Design review of an antibody Fv against a Streptomyces cold shock domain-containing protein

Target, a cold shock domain-containing protein from Streptomyces: MPRGTVKWFGPDEGYGVIVRNGGEPDAIVYFSAIQMCCRARGLMTGDKVSFDVMADSEGVRAENVRRTEPGCWASRVDDPP

Starting Fv, with the heavy and light chains each numbered sequentially: VH: QVQLLESGAELARPGASVKLSCKASGYTFTGHDMQWVRQRPGQGLEWIGAINARVDIIRYSQKFKGKATLTADTSSSTASMQLSSLASEDSAVYYCARIGPRSGYWGQGTSVTVSS VL: DIQMTQSPSSLSASLGGKVTITCKANQDIIDLLAWYQHKPGKGPRLLIYYASTLESGISSRFSGSGSGRDYSFSISNLEPEDAATYYCLQLLGFPRTFGGGTKLEIK

Co-folded model of the target and the binder:
């Protein structure tokens, strides 16, 4: 299962970038591709994620993105107040 | 305070290029897209594109591919847009902006006039 | 691309009156819509974000409503400084897209 680490996510921009494990090209994650359980807080730099990979002539996208360490239902150590 | 300061007005001949700049302050430059918007005389606002210097993602509206080139310099917190092969229809006011679902910060606009 | 259809393209109204402007998207934009005021010689000014939330420092005479594909913006108790062009902007997708604008004149 593809895994990676969030490099950056912009709530105002509605997208971010995931550095994939194993040195694969980075994947773009759109807000709509984040599993609903993770959308309330979004993604943050450093989040560990798993996802499906979609690749086409426009580039590499992540789909069905979910936080894994901790999972979407758990608070992050650095969650915003 | 977020501030976006745009470069001064440009006069150009058809076929020339101009480079517009936008200096950002009051926020982390690499934390957000810098977006560009134009307004031709008597027309509405048109989105040109966006650049994110942190993740090196550049987006263009299809209409402006080949016309606009976006760059950013993180050391000076400055975004730039080069407009190439200028024609009279490129005469407009050009804005830089940091825009999102909760925010909207805009430069004052840069006038570009292309005349024979 | 997400298309925004804004109506009307122009309006004329009296001081103290009320106007309503609409934007329709060609798909659900899940309230990711902003309303802007634009006056000549200035950058656009954000009035309403998330379809209905008033920006800090903006008069409560401005309001926004709607959901899905259909959004409305209203100005009550019109003042002379409300003369401007108003735009909706969708923020769900790329490219970002504006409505065609509504030029408001105060008579």
């Amino acid at each position: 299962m593809p895994r990676g680490t969030v490099k950056w996510f912009g709530p105002d921009e509605g997208y971010g970038v995931i550095v994939r494990n194993g040195g694969e090209p980075d994947a773009i994650v759109y807000f709509s591709a984040i599993q609903m359980c993770c959308r309330a807080r979004g993604l943050m730099t450093g989040d560990k994620v798993s996802f499906d990979v979609m690749a086409d002539s426009e580039g590499v996208r992540a789909e069905n993105v979910r936080r894994t360490e901790p999972g979407c239902w758990a608070s992050r150590v650095d969650d915003p107040p | 305070q977020v501030q976006l300061l745009e470069s001064g007005a440009e006069l150009a001949r058809p076929g020339a290029s101009v480079k517009l700049s936008c200096k950002a302050s009051g926020y982390t430059f690499t934390g957000h897209d810098m977006q560009w918007v134009r307004q031709r005389p008597g027309q509405g606002l048109e989105w040109i594109g966006a650049i994110n210097a942190r993740v090196d993602i550049i987006r263009y509206s299809q209409k402006f591919k080949g016309k606009a080139t976006l760059t950013a310099d993180t050391s000076s917190s400055t975004a730039s847009m080069q407009l190439s092969s200028l024609a009279s229809e490129d005469s407009a006011v050009y804005y830089c902006a940091r825009i999102g679902p909760r925010s909207g910060y805009w430069g004052q606009g840069t006038s570009v006039t292309v005349s024979s | 691309d997400i298309q925004m259809t804004q109506s009307p393209s122009s309006l004329s109204a009296s001081l103290g009156g009320k106007v309503t402007i609409t934007c329709k998207a060609n798909q659900d934009i899940i309230d990711l819509l902003a309303w802007y005021q634009h006056k000549p010689g200035k950058g656009p000014r954000l009035l309403i974000y998330y379809a209905s939330t008033l920006e800090s420092g903006i008069s409560s005479r401005f309001s926004g409503s709607g959901s899905g594909r259909d959004y409305s913006f209203s100005i009550s108790n019109l003042e002379p400084e409300d003369a401007a062009t108003y735009y909706c902007l969708q923020l769900l997708g790329f490219p970002r897209t504006f409505g065609g604008g509504t030029k408001l004149e105060i008579k």

All structures and effects described here were predicted by computation at the binding interface, and none was measured.

Mutant 1. Light Leu32Phe (CDR-L1) and light Arg96Trp (CDR-L3), made together, were predicted to bind much more weakly than the starting design, which remained the current lead. Leu32 had made no consistent contact, while Arg96 had hydrogen-bonded to the backbone of target Glu13. The mutant could not be placed reliably on the target. The two aromatic rings may have crowded the interface, but their effects could not be separated.

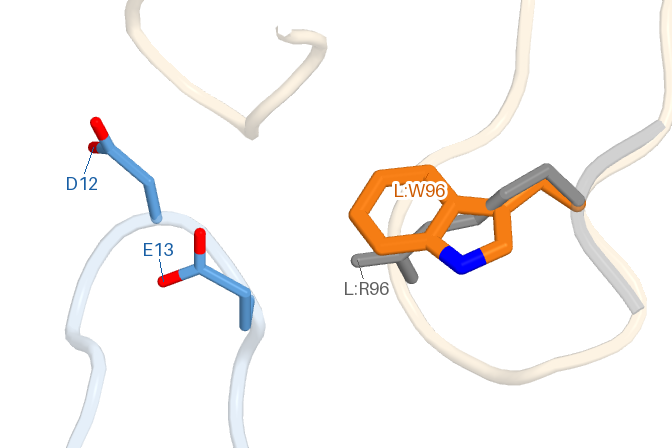
Light Arg96Trp laid onto the earlier pose near target Asp12 and Glu13, with the old side chain gray, the new one orange and target residues blue. The close-ups each come from a single predicted structure, whose polar contacts are dashed; a bond that most other predictions lack is treated as absent in the text.

Mutant 2. With heavy Arg59Asp in CDR-H2, predicted binding was far weaker, and the mutation was dropped. Arg59 had lain against target Tyr15 and hydrogen-bonded to target Tyr30. No dependable pose emerged for the mutant. Aspartate is short and oppositely charged, so it probably could neither reach these tyrosines nor cover a ring as arginine can.

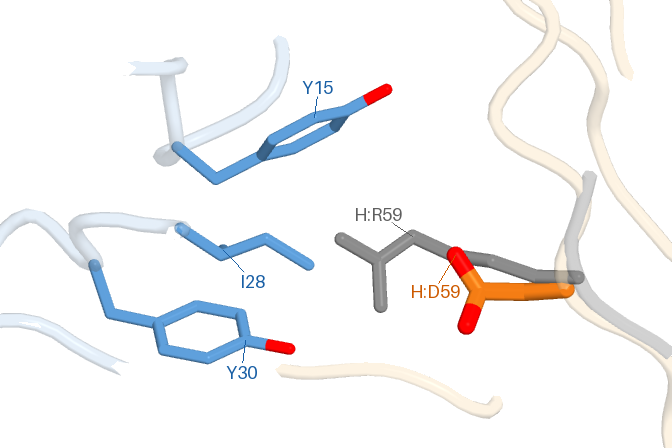
Heavy Arg59Asp laid onto the earlier pose, with target Tyr15, Ile28 and Tyr30.

Mutant 3. Heavy Asp33Ser (CDR-H1) with heavy Asn52Ser (CDR-H2) was also predicted to bind much more weakly and was set aside. Asp33 had rested against target Glu13 and Tyr15 and hydrogen-bonded to both, despite sharing the glutamate's charge. Asn52 had touched target Trp8. The mutant's position was uncertain, but the smaller serines plausibly gave up more fit than any relief of repulsion repaid.

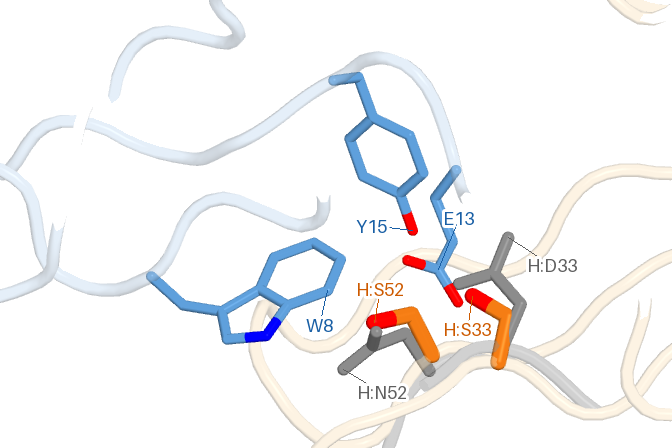
Heavy Asp33Ser and Asn52Ser laid onto the earlier pose, with target Trp8, Glu13 and Tyr15.

Mutant 4. Heavy His32Arg in CDR-H1 left predicted binding about the same and was not kept. The histidine's hydrogen bond to target Glu13 gave way to salt bridges with Glu13 and target Asp79. Heavy Arg98 gained a hydrogen bond to the backbone of target Pro81, and light Ile30 and Leu32 reached target Phe31, but heavy Arg54 lost its bond to the backbone of target Lys7. The added charge pairing brought no net benefit.

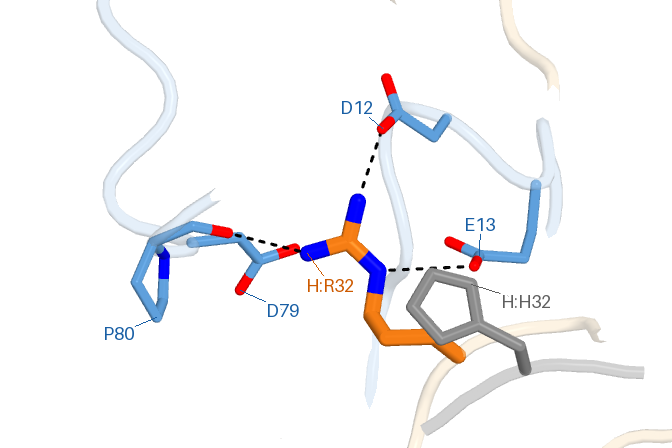
Heavy His32Arg with target Asp12, Glu13, Asp79 and Pro80.

Mutant 5. Heavy Arg102Gly and Ser103Gly, both in CDR-H3, gave an Fv predicted to bind more weakly, so the current lead stood. Both original residues had held target Asp12, the arginine by a salt bridge and the serine by a hydrogen bond. No clear binding mode was found for the mutant. Adjacent glycines remove those side chains and probably loosen the loop as well.

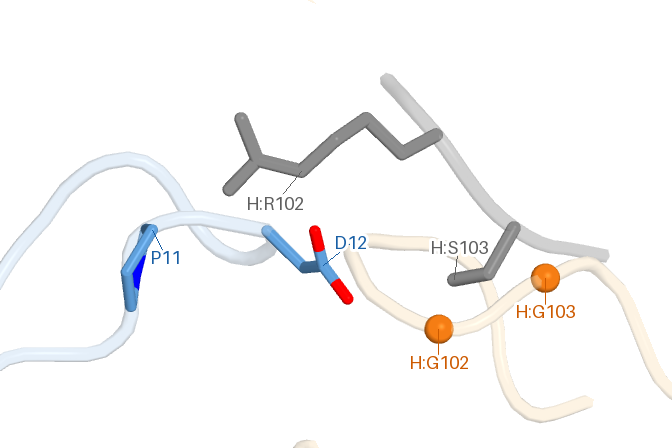
Heavy Arg102Gly and Ser103Gly laid onto the earlier pose, with target Pro11 and Asp12.

Mutant 6. Light Ile30Asp in CDR-L1 was predicted to bind more tightly and became the current lead. Neither the hydrophobic isoleucine nor the charged aspartate touched the target consistently, so the contacts did not explain the gain.

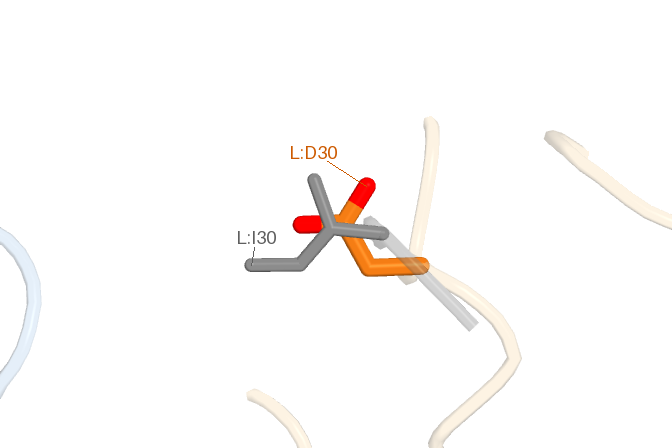
Light Ile30Asp, with no target residue close enough to be drawn.

Mutant 7. For light Phe94Ile in CDR-L3, the prediction was much weaker binding than the current lead, and phenylalanine stayed. Its ring had packed against target Tyr15, whereas the isoleucine mutant had no trustworthy pose. A branched aliphatic side chain is still hydrophobic, but it lacks the broad, flat face that probably suited the tyrosine.

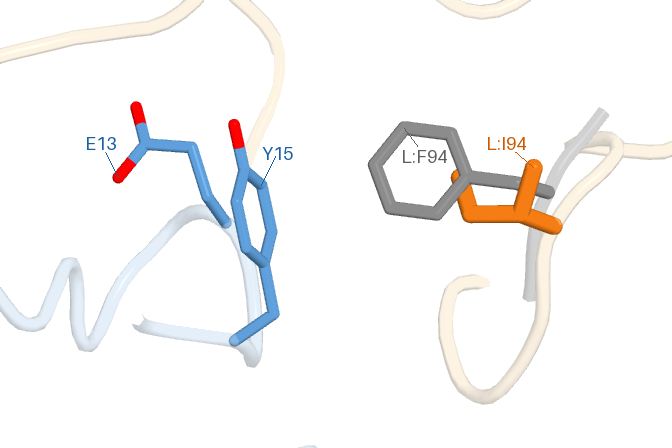
Light Phe94Ile with target Glu13 and Tyr15.

Mutant 8. Light Gly93Val in CDR-L3 was predicted to tighten binding and joined Asp30 in the current lead. Glycine had made no lasting contact, while valine packed against target Tyr30. Heavy His32 also settled against target Asp12 and Glu13, and heavy Asn52 hydrogen-bonded to target Tyr15. Heavy Ile57, Arg59 and Pro101 lost contacts with target Ile28, Tyr30 and Asp12, respectively. The benefit may have come from added nonpolar surface, a stiffer loop or this wider adjustment.

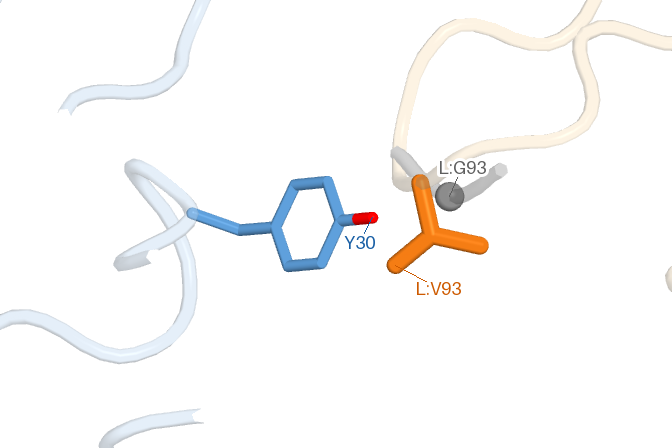
Light Gly93Val near target Tyr30, with the old binder laid onto the new pose.

Mutant 9. Heavy Ile99Leu and Pro101Phe in CDR-H3 were together predicted to bind more tightly, and both were carried into the current lead. Position 99 stayed clear of the target. Pro101 had touched target Glu13 and Gly14; Phe101 covered these plus Asp12 and Phe31, and its backbone hydrogen-bonded to Asp12. Heavy Ser103 and the backbone of heavy Arg102 also gained bonds to Asp12. Heavy Arg98 lost its salt bridge to that residue, heavy His32 its packing there, and Arg102 its contact with target Pro11. Replacing proline frees a backbone NH, and the ring adds surface, which could explain the gain, although neither mutation was tested alone.

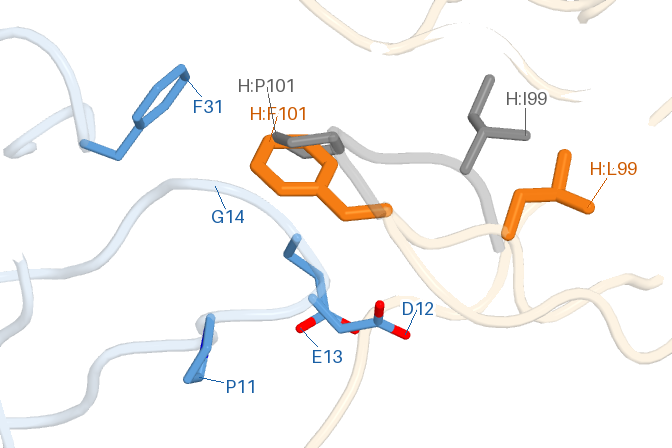
Heavy Pro101Phe and Ile99Leu with target Pro11, Asp12, Glu13, Gly14 and Phe31.

Mutant 10. Light Phe94Ile, now made on this current lead, was predicted to bind more weakly and was not adopted. The isoleucine still touched target Tyr15, and its backbone added a hydrogen bond to target Tyr30. The penalty was smaller than in mutant 7, yet the extra bond apparently did not make up for the missing ring.

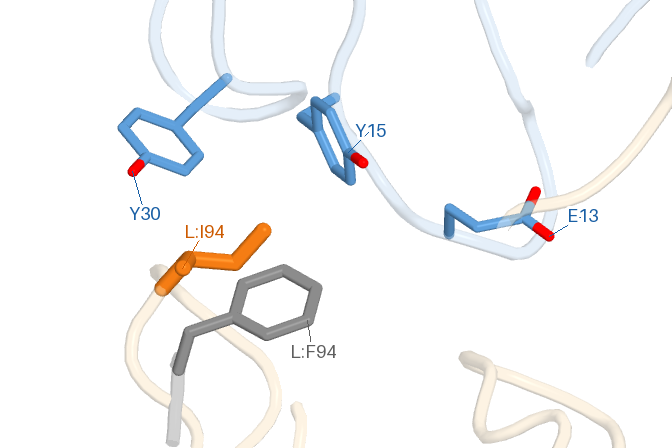
Light Phe94Ile with target Glu13, Tyr15 and Tyr30.

Mutant 11. Heavy Asp56Asn in CDR-H2 made no real difference to predicted binding, and aspartate was retained. Neither residue engaged the target steadily, which fitted the indifference to removing this charge.

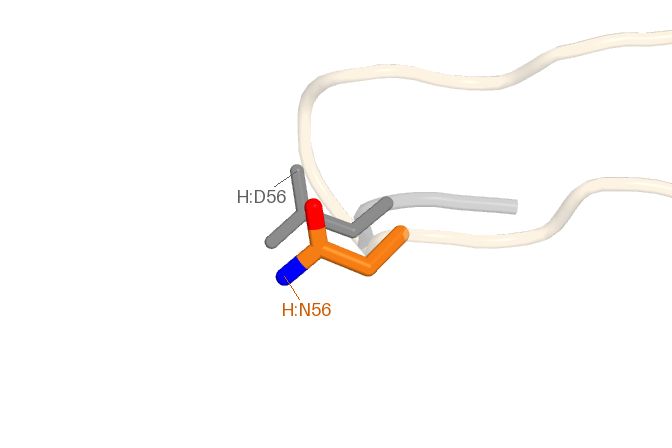
Heavy Asp56Asn, with no target residue near enough to be shown.

Mutant 12. Heavy Gly100Glu in CDR-H3 was predicted to bind far more weakly and was discarded. Glycine had only grazed target Asp12. Glutamate pressed against it and brought a negative charge close to both Asp12 and target Glu13. Heavy Phe101 lost packing and a backbone hydrogen bond at Asp12, and heavy His32 lost its packing on Glu13. Repulsion and added bulk probably both disturbed the fit around this acidic patch.

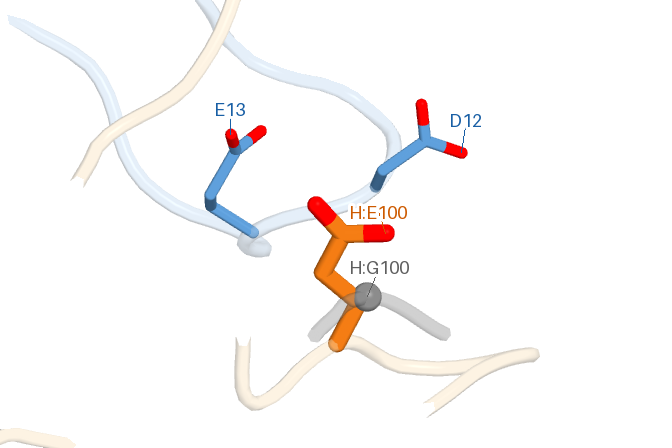
Heavy Gly100Glu with target Asp12 and Glu13.

Mutant 13. Combining heavy Arg102Gln (CDR-H3) with light Phe94Ile (CDR-L3) weakened predicted binding, and the current lead was unchanged. Gln102 kept the backbone hydrogen bond to target Asp12. Ile94 still touched target Tyr15, and it added packing and a backbone hydrogen bond at target Tyr30. Heavy Arg54 and Val55 lost their packing on target Trp8 and Val17, respectively. The outcome resembled mutant 10, suggesting that the isoleucine was enough to account for it.

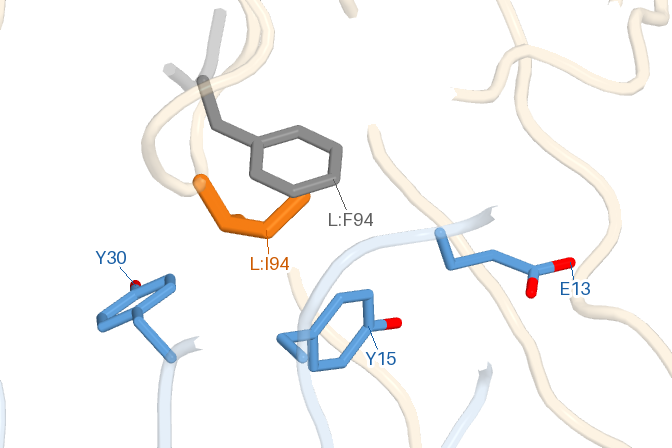
Light Phe94Ile with target Glu13, Tyr15 and Tyr30.

Mutant 14. Heavy His32Tyr in CDR-H1 was predicted to bind more weakly, so histidine stayed. Tyrosine kept the packing against target Glu13 but not the hydrogen bond, and heavy Asp33 no longer sat close to that glutamate's charge. Since arginine had been tolerated here on the starting design, the position seemed to need a polar interaction with Glu13 more than a ring.

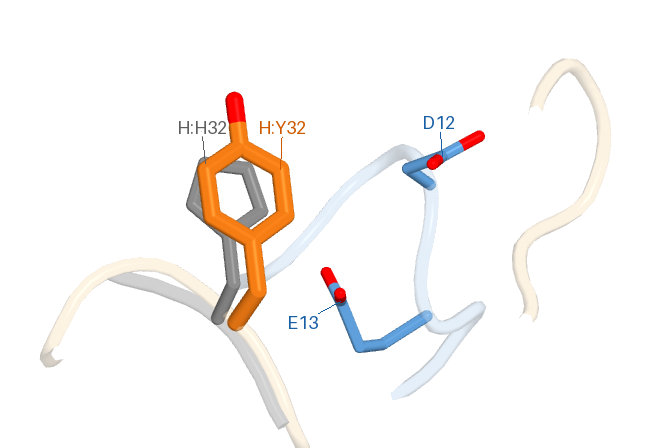
Heavy His32Tyr with target Asp12 and Glu13.

Mutant 15. Weaker binding was predicted for heavy Arg54Gln (CDR-H2) with light Pro95Ser (CDR-L3), and neither was kept. Gln54 stayed against target Trp8 but lost the arginine's hydrogen bond to the backbone of target Lys7. Heavy Arg98 regained its salt bridge with target Asp12. Position 95 made no regular contact in either form, though proline may have shaped the loop beside light Phe94. Either mutation could have caused the loss.

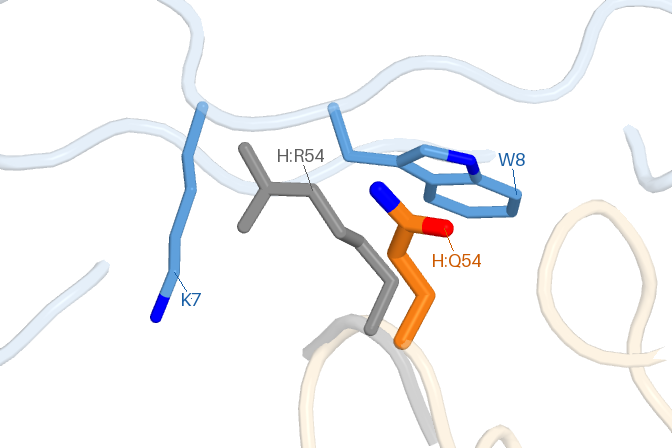
Heavy Arg54Gln with target Lys7 and Trp8.

Mutant 16. Heavy Arg102Gln alone, in CDR-H3, was predicted to bind about as tightly as the current lead and did not replace it. Both residues hydrogen-bonded to target Asp12 through the backbone, so the positive charge appeared dispensable in this version of the loop. That supported attributing the loss in mutant 13 to light Phe94Ile.

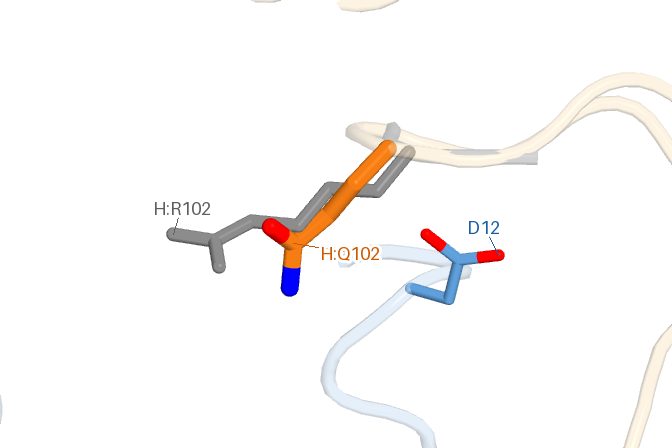
Heavy Arg102Gln with target Asp12.

Mutant 17. Light Phe94Val in CDR-L3 was predicted to bind more weakly and was passed over. Valine touched target Tyr30 but gave up the phenylalanine's contact with target Tyr15. As with isoleucine, a smaller branched side chain seemed a poor substitute for the aromatic ring.

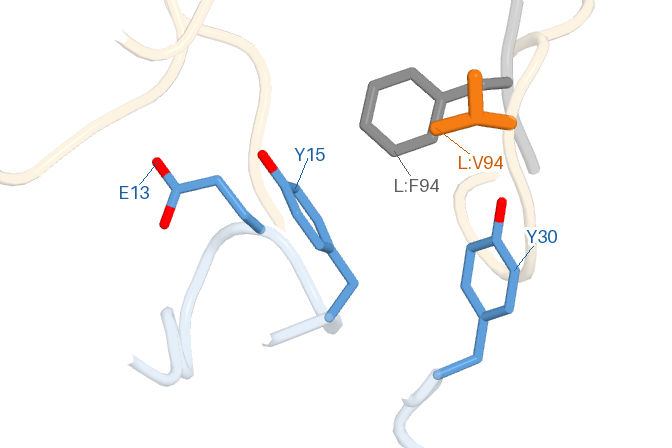
Light Phe94Val with target Glu13, Tyr15 and Tyr30.

Mutant 18. With light Arg96His in CDR-L3, predicted binding was essentially unchanged, and the current lead kept arginine. Histidine lost the hydrogen bond to the backbone of target Glu13 and made no stable contact in its place. That bond thus looked expendable here, hinting that mutant 1 had suffered from added bulk, although it was built on a different background.

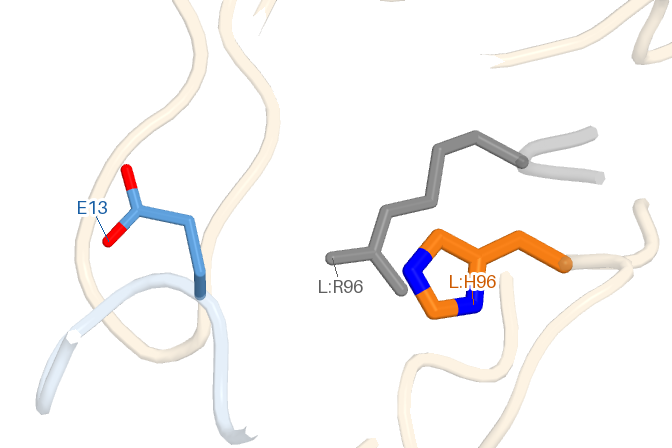
Light Arg96His with target Glu13.

The best design overall was mutant 9, carrying light Ile30Asp and Gly93Val and heavy Ile99Leu and Pro101Phe. It was predicted to bind much more tightly than the starting design, with a confidently modelled interface.

Final Fv: VH: QVQLLESGAELARPGASVKLSCKASGYTFTGHDMQWVRQRPGQGLEWIGAINARVDIIRYSQKFKGKATLTADTSSSTASMQLSSLASEDSAVYYCARLGFRSGYWGQGTSVTVSS VL: DIQMTQSPSSLSASLGGKVTITCKANQDIDDLLAWYQHKPGKGPRLLIYYASTLESGISSRFSGSGSGRDYSFSISNLEPEDAATYYCLQLLVFPRTFGGGTKLEIK

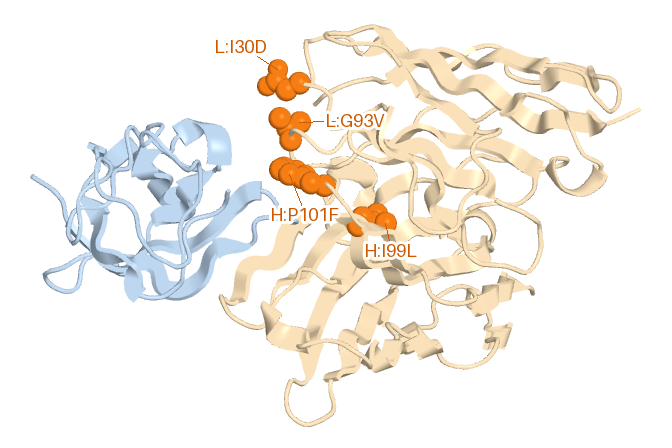
The final complex, with the target pale blue, the binder pale orange and side chains that differ from the start shown as orange spheres.

The predictions favored a binder that gripped the target's acidic Asp12 and Glu13 loop with hydrogen bonds while covering the nearby aromatic residues. Asp12 was held by heavy Ser103 and the backbones of heavy Phe101 and Arg102, with the Phe101 ring reaching target Phe31 alongside light Leu32 and Leu92. Target Glu13 was best served by histidine or arginine at heavy 32, next to heavy Asp33, which also bonded to target Tyr15. Heavy Asn52, Arg54, Val55 and Ile57 covered the strand face formed by target Lys7, Trp8, Val17 and Ile28.

Beside the target's tyrosines, the predictions favored an aromatic ring at light 94 for Tyr15 and arginine at heavy 59 for Tyr30. Valine at light 93 and aspartate at light 30 also helped, although neither made a steady contact in the final model. Heavy 56, heavy 102 and light 96 tolerated asparagine, glutamine and histidine, respectively.

The predictions argued against new acidic side chains at heavy 59 or 100, branched aliphatic residues at light 94 and tyrosine at heavy 32. They also disfavored, as pairs, serines at heavy 33 and 52, glycines at heavy 102 and 103, bulky aromatics at light 32 and 96, and heavy Gln54 with light Ser95.